The target is the addiction module toxin RelE from Planctomycetota, possibly a single domain of the protein: MAYRVEIDRQALKVMAGLPNKIQRQIAERIDSLADDPFPPDAEQIKGQVDIRRIRSGDYRIAYTIRKNILCVLVLRIGDRKDFYRYFDR

The starting binder is a nanobody (VHH): DVQLQASGGGSVQAGGSLRLSCVASQNISNILLMGWYRQVPGSQRERVALIINGGTDYAGSVEGRFTISRDNAKNSIYLQMNNLKPEDSAVYYCRALSSGDYWGQGTQVTVSS

Here is the predicted structure of the unmutated complex.
């Protein structure tokens, strides 16, 4: 079963500014979510019930799953140092 | 919004070649990945060939026989398929993933013994 993937426009802009090798690694992780949105390293972000994150090197990818329409929505891509500031209060 | 139109499928004998084309309705810059997938009825869709920002990836079953390419001037991507085998028979779909996830309508490839 394959999921459709959507990417938040700001997340895509952040990705476009990264080195080509990093973009490729992240793109491969995102594509893999279409086949299995529950990889072993996926963790729920604290305080965010329906948001998960996965890793690609020093980068984190936040996403949510809309199972009823088979959609994975990528919400944020960022360096681990700055990534969780988006979700802090 | 990007709309994709796939073409170039058909029937061919084993060992033959086909070239699939996929034309986008607008410039396909800033795309995270683009590529070709295929599906046989009753099976999950399978990755065939991807272009990911400066690199290409191929399924092991097609490596060395298939070549993906992009022509930005024509808003197009292509799949050159050489030395075709009966197991390559499928509907082939092109895809472009950016902020949205765009899929072509598919084109049938049939390879007979």
């Amino acid at each position: 079963m394959a999921y459709r993937v959507e990417i938040d426009r700001q997340a895509l802009k952040v990705m476009a500014g990264l080195p080509n090798k990093i973009q490729r690694q992240i793109a491969e992780r995102i594509d893999s979510l279409a086949d299995d949105p529950f990889p072993p390293d996926a963790e729920q972000i604290k305080g965010q019930v329906d948001i998960r994150r996965i890793r690609s090197g020093d980068y984190r990818i936040a996403y949510t799953i809309r199972k009823n329409i088979l959609c994975v929505l990528v919400l944020r891509i960022g360096d681990r140092k700055d990534f969780y500031r988006y979700f802090d209060r | 919004d990007v709309q994709l139109q796939a073409s170039g499928g058909g029937s061919v004998q084993a060992g033959g070649s086909l070239r699939l084309s996929c034309v986008a309705s607008q410039n396909i810059s800033n795309i995270l990945l683009m590529g070709w997938y295929r599906q046989v009825p009753g099976s999950q869709r399978e990755r065939v060939a991807l272009i990911i920002n400066g690199g290409t990836d191929y399924a092991g079953s097609v490596e060395g026989r298939f070549t993906i390419s992009r022509d930005n001037a024509k808003n197009s991507i292509y799949l050159q398929m050489n030395n075709l085998k009966p197991e390559d028979s499928a509907v082939y779909y092109c895809r472009a993933l950016s902020s949205g996830d765009y899929w072509g309508q598919g084109t049938q490839v049939t390879v007979s013994s």

The site on the target spans helical residues (R9, L12, M15 and a stretch from N20 to D35), the strand from R4 to I7, and the loop residues M1 and Y3. Residues are numbered sequentially along each chain, without an antibody numbering scheme.

All structures and outcomes here are in silico predictions from a model's assessment of the interface, and none is measured. Each variant is made from, and compared with, the parent sequence, meaning the best design so far. At the outset this is the starting nanobody, which the model cannot place on the target with confidence.

Q: What does L97K do in the binder's CDR3?

A: It is inferior by the score and is dropped. A hydrophobic side chain becomes a long, positively charged one, but neither version docks reliably, so no contact can be blamed.

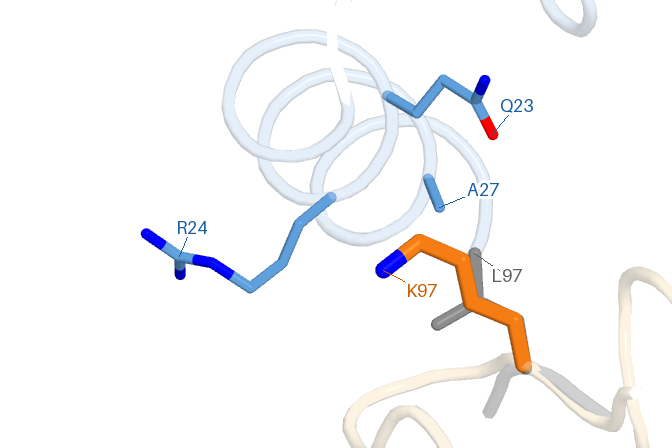
Binder mutation L97K near target Q23, R24 and A27, with the old binder overlaid on the new pose, the old side chain gray, the new one orange and target residues blue. These views use one predicted model apiece and draw its polar contacts as dashes; a bond that most other predictions lack is treated as absent in the text.

Q: How does S99A, also in CDR3, fare?

A: It underperforms in silico. The mutation removes only a hydroxyl group, and with the binder's placement still uncertain, the cause is unclear. S99 stays.

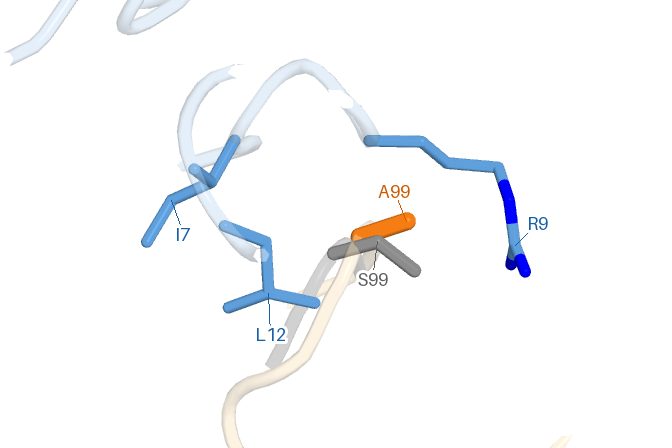
S99A with target I7, R9 and L12.

Q: What happens with T56P in CDR2?

A: The variant is less likely to bind, by the model, and is set aside. Proline restricts the backbone and removes its NH, but here that yields no dependable pose to interpret.

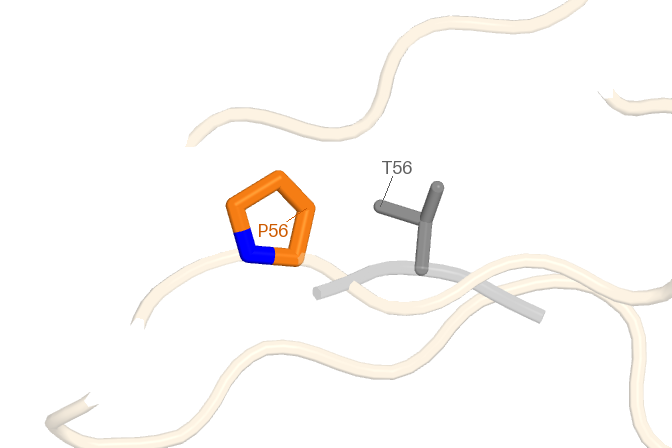
T56P, with no target residue close enough to draw.

Q: What about S99I in CDR3?

A: It is inferior by the score, so the parent sequence stands. A bulky hydrophobic side chain, like alanine before it, leaves the docking unresolved.

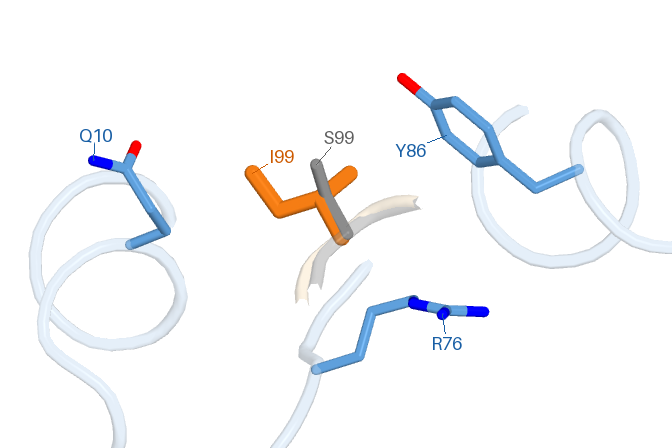
S99I near target Q10, R76 and Y86, with the old binder overlaid on the new pose.

Q: How does R95L, at the base of CDR3, compare?

A: It underperforms in silico and is discarded. Leucine removes a positive charge, but without a trustworthy complex on either side, the result cannot be tied to a target residue.

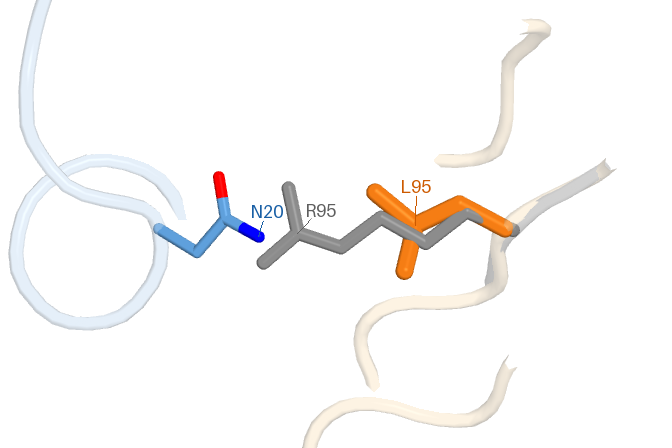
R95L near target N20, with the old binder overlaid on the new pose.

Q: What does the CDR2 pair T56P/D57K do?

A: It is far superior by the score and becomes the parent sequence. The model now settles on a pose, in which binder K57 forms a salt bridge with target E28 and P56 only grazes target R24. The original aspartate would offer E28 a like charge, so the charge reversal is a plausible cause, especially as T56P alone underperforms. D57K is not tested alone, however, and the credit belongs to the pair.

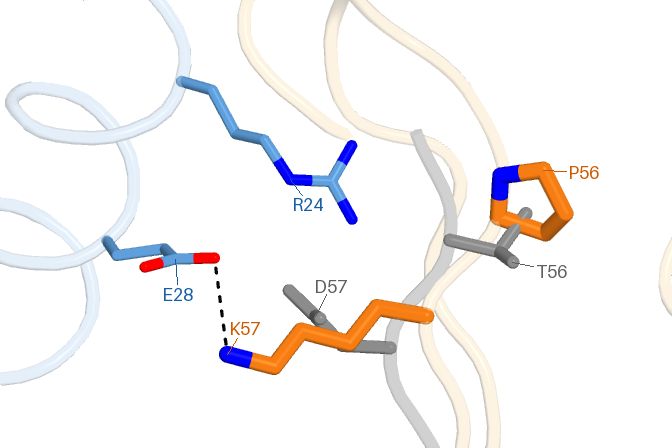
T56P/D57K with target R24 and E28.

Q: What is the effect of L97F in CDR3?

A: The modelled interface deteriorates sharply, and L97 is kept. In the parent sequence, this leucine rests against V5 and I7 on the target's strand, whereas with phenylalanine the binder has no reliable placement. Both residues are hydrophobic, which suggests that the rigid, larger ring is the wrong shape for this patch.

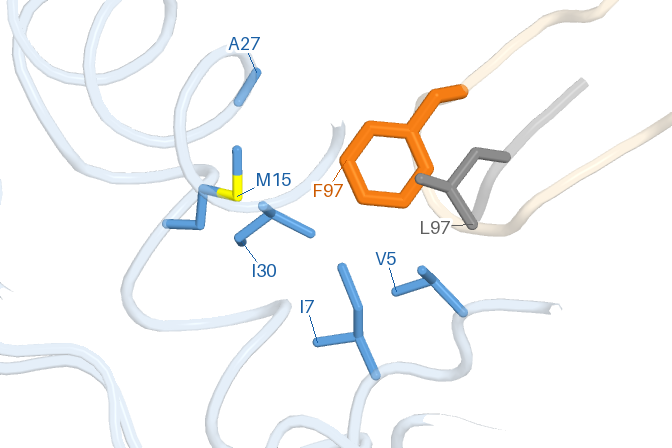
L97F with target V5, I7, M15, A27 and I30.

Q: How does D101I in CDR3 fare?

A: It underperforms badly in silico and is dropped. Binder D101 lies against target R4 and hydrogen bonds to the backbone of V5. Isoleucine has no side-chain group that can accept a hydrogen bond, which may be why the model no longer finds a clear pose.

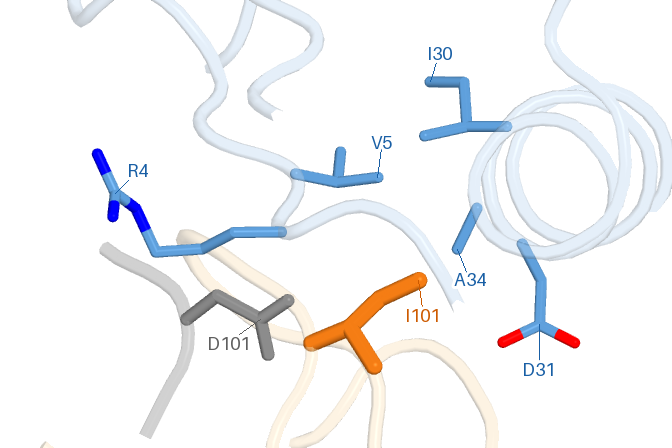
D101I with target R4, V5, I30, D31 and A34.

Q: And D101K at the same position?

A: This variant is much less likely to bind, by the model, so D101 remains. The docking again becomes uncertain. Lysine cannot stand in as a hydrogen-bond acceptor either, and it would bring positive charge toward target R4. Together, the two substitutions suggest that a short, acidic side chain suits this strand edge.

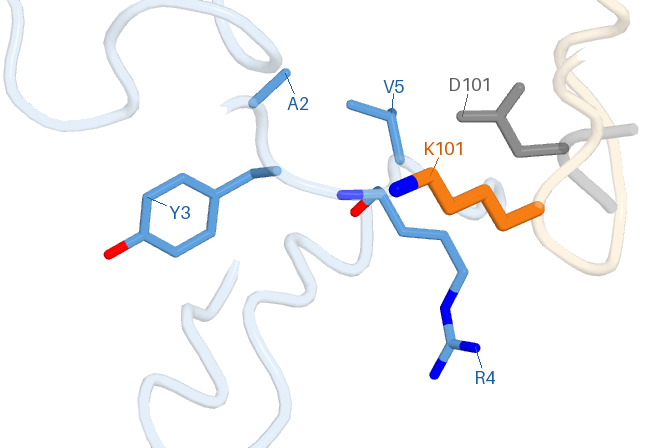
D101K with target A2, Y3, R4 and V5.

Q: What does N30T do in CDR1?

A: It is about level by the score, and the parent sequence keeps N30. Asparagine and threonine both lean on target L12, so this contact seems to tolerate either small polar residue.

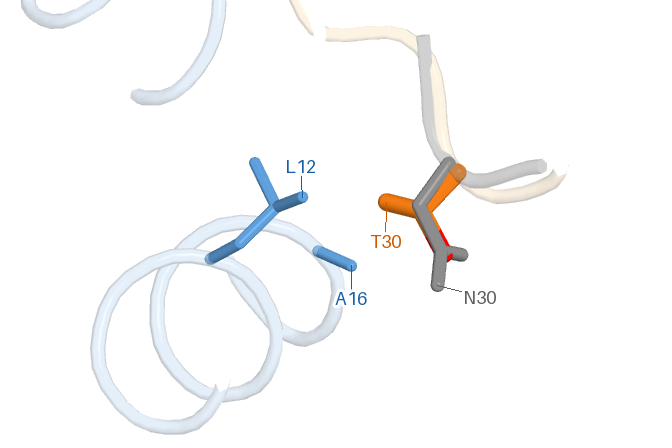
N30T with target L12 and A16.

Q: What follows from S99G in CDR3?

A: The modelled interface deteriorates, and the mutation is not kept. The main-chain hydrogen bond between position 99 and target I7 survives, as it needs no side chain. Elsewhere, binder L32 loses its packing against target A27 and I30. Glycine may loosen CDR3 enough to shift the neighbouring CDR1.

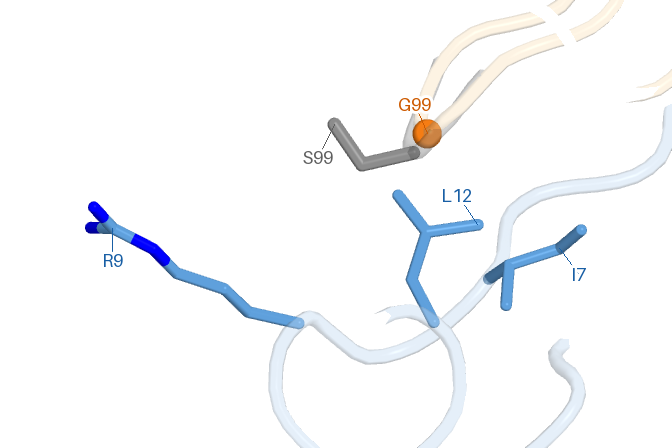
S99G with target I7, R9 and L12.

Q: How does L32I in CDR1 compare?

A: It outperforms by a wide margin in silico and is carried forward with T56P/D57K. Binder L32 packs against target L12, M15, A27 and I30. Isoleucine keeps M15, A27 and I30 but trades L12 for I7. The two side chains are isomers, so the gain probably comes from shape: branching nearer the backbone seems to fit the hydrophobic surface between the target's strand and helices.

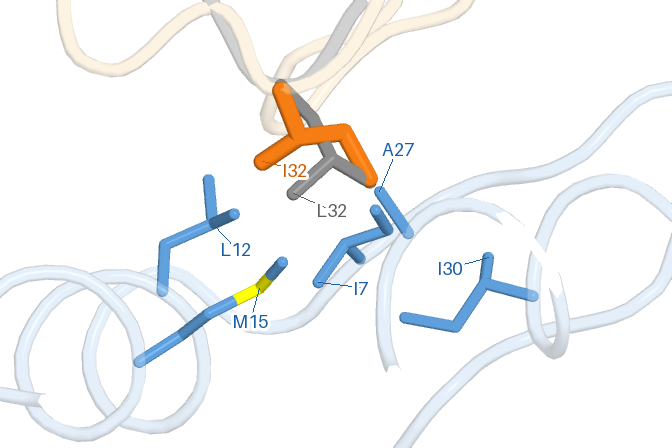
L32I with target I7, L12, M15, A27 and I30.

Q: What happens with S98N in CDR3?

A: It is far inferior by the score, and S98 stays. Both side chains only brush target I7 and L12. The variant even adds packing between binder I32 and target L12, and a hydrogen bond from binder Y37 to target D31. The contacts do not explain the drop, and they show that added contacts need not mean a better prediction.

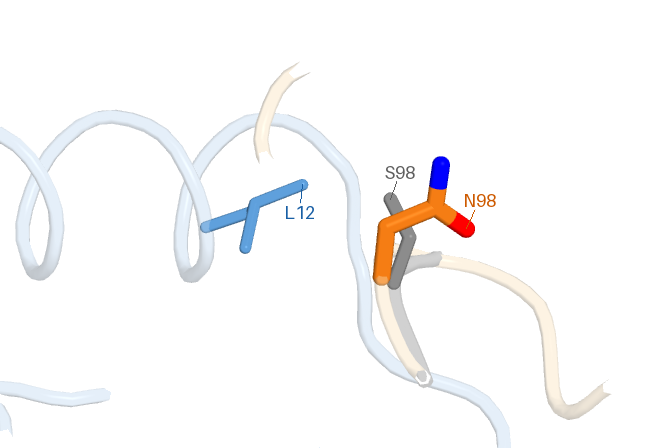
S98N with target L12.

Q: What about L33N in CDR1?

A: The variant is much less likely to bind, by the model, and is discarded. Binder L33 packs against target D31, and with asparagine there is no longer a credible pose. Although D31 is charged, a polar neighbour does not help here. Leucine may supply nonpolar bulk that the smaller amide cannot.

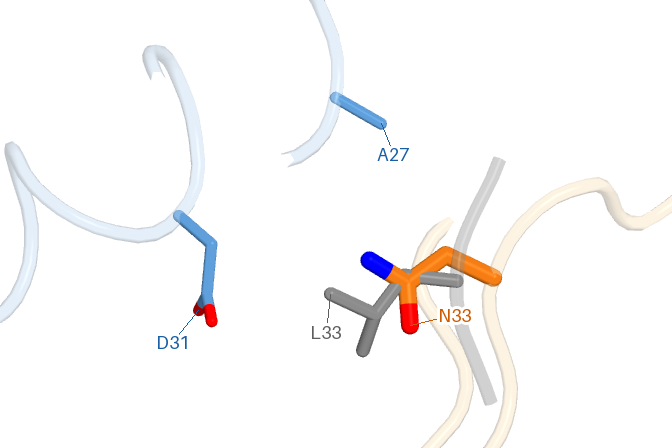
L33N near target A27 and D31, with the variant overlaid on the parent's pose.

Q: What does N53V do in CDR2?

A: The modelled interface improves, and N53V joins L32I/T56P/D57K in the parent sequence. Binder N53 hydrogen bonds to target N20, including its backbone, and packs against N20, Q23 and R24. Valine gives up those bonds but keeps the packing, and its own backbone now hydrogen bonds to R24. The bonds to N20 appear dispensable, perhaps because a compact nonpolar group sits well on the carbon portions of these polar side chains.

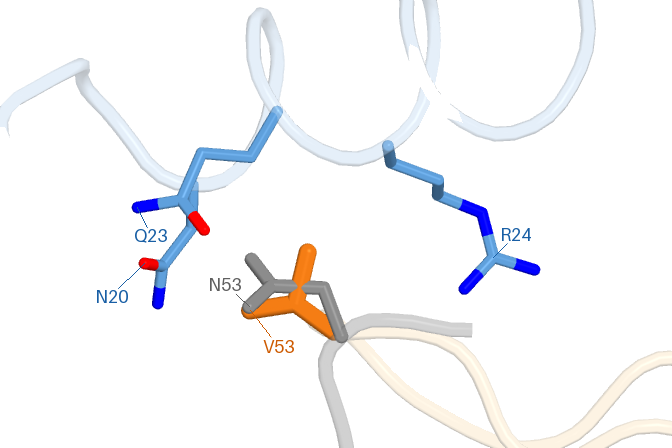
N53V with target N20, Q23 and R24.

Q: How does K57D/S98N, spanning CDR2 and CDR3, fare?

A: It underperforms heavily in silico, and neither mutation is kept. The binder adopts a different pose. Its K57 salt bridge to target E28 gives way to one between D57 and target K13, while position 98 goes from skimming I7 and L12 to skimming A27. This fits a role for K57 in orienting the binder, but S98N alone was already very costly in an earlier parent sequence, so the blame cannot be divided.

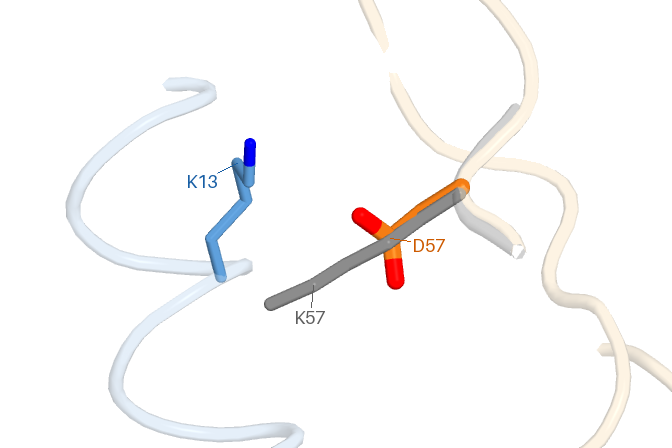
K57D near target K13, with the old binder overlaid on the new pose.

Q: What is the effect of R95K in CDR3?

A: It is far inferior by the score, so R95 is retained. Lysine preserves the salt bridge with target D31, and binder D101 gains packing on target R4 and a main-chain hydrogen bond with V5. However, binder I32 loses touch with target I7 and I30. Charge alone seems insufficient: arginine's longer reach and flat guanidinium group may hold D31 in a geometry that lets I32 seat fully.

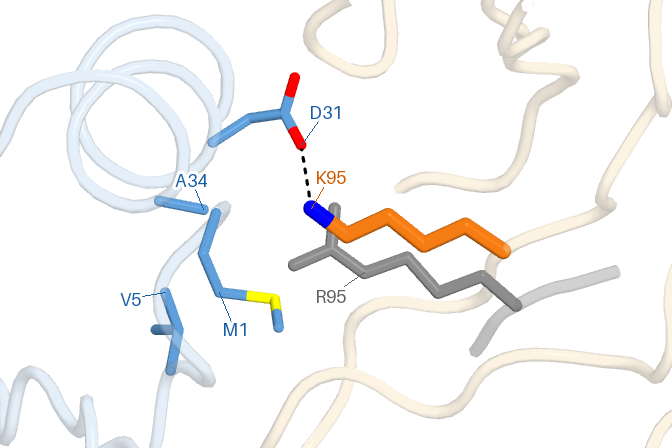
R95K with target M1, V5, D31 and A34.

Q: And R95H at the same position?

A: The modelled interface deteriorates severely, and the parent sequence is unchanged. The model can no longer dock the binder with assurance. Histidine is shorter and mostly neutral, so it probably cannot replace arginine's salt bridge to target D31.

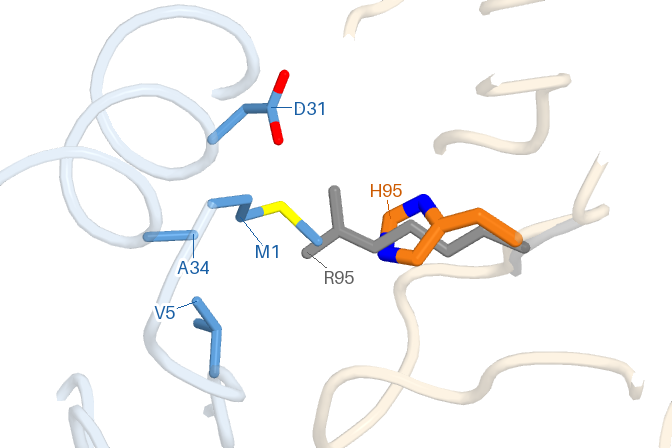
R95H near target M1, V5, D31 and A34, with the variant overlaid on the parent's pose.

Q: How does L97Y in CDR3 compare?

A: It is much less likely to bind, by the model, and is dropped. Leucine's packing on target V5 and I7 gives way to an undetermined pose, as with phenylalanine. Since lysine also underperforms in the starting nanobody, this position appears to prefer a medium-sized aliphatic side chain.

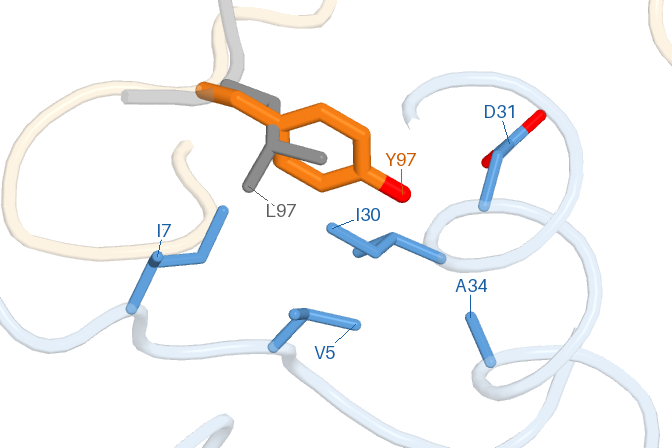
L97Y near target V5, I7, I30, D31 and A34, with the variant overlaid on the parent's pose.

Q: Which design is best overall?

A: It is L32I/N53V/T56P/D57K, which is far superior to the starting nanobody by the score and has a confidently predicted interface.

Its sequence is: DVQLQASGGGSVQAGGSLRLSCVASQNISNIILMGWYRQVPGSQRERVALIIVGGPKYAGSVEGRFTISRDNAKNSIYLQMNNLKPEDSAVYYCRALSSGDYWGQGTQVTVSS

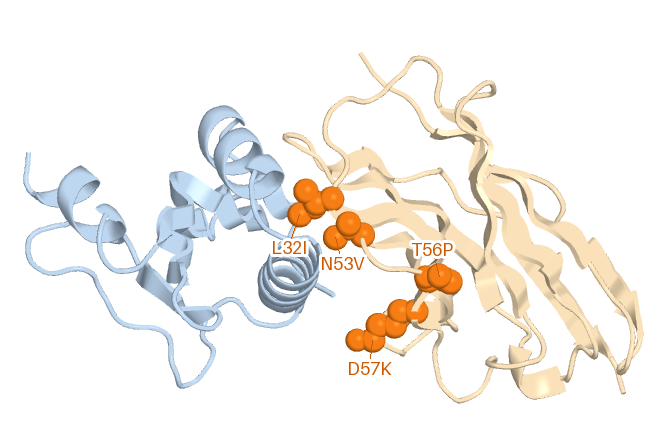
The whole final complex, with the target pale blue, the binder pale orange and the side chains that differ from the start as orange spheres.

Q: What does this target want from a binder?

A: The predictions favor a closely fitted aliphatic core. Binder I32 covers target I7, M15, A27 and I30, L97 covers V5 and I7, and L33 rests on D31.

They also favor positive charges facing the target's acidic helix. Binder K57, introduced together with P56, pairs with E28, and R95 pairs with D31. Framework R47, never varied, forms salt bridges with D31 and D35. Further along that helix, CDR2 offers packing and backbone groups: binder I52 lies on R24 and E28, V53 lies on N20, Q23 and R24, and the backbones of V53 and G55 hydrogen bond to R24.

At the target's strand, the model favors hydrogen bonding, from binder S99 to I7 and from D101 to R4 and V5, while framework W103 packs on M1.

The substitutions to avoid, by these predictions, are aromatic rings or lysine at binder position 97, asparagine at 33 or 98, isoleucine or lysine at 101, and any of the tested replacements for R95 or S99. Even a swap that keeps the charge or the hydrophobicity can change the predicted binding greatly, so side-chain shape deserves as much attention as chemistry.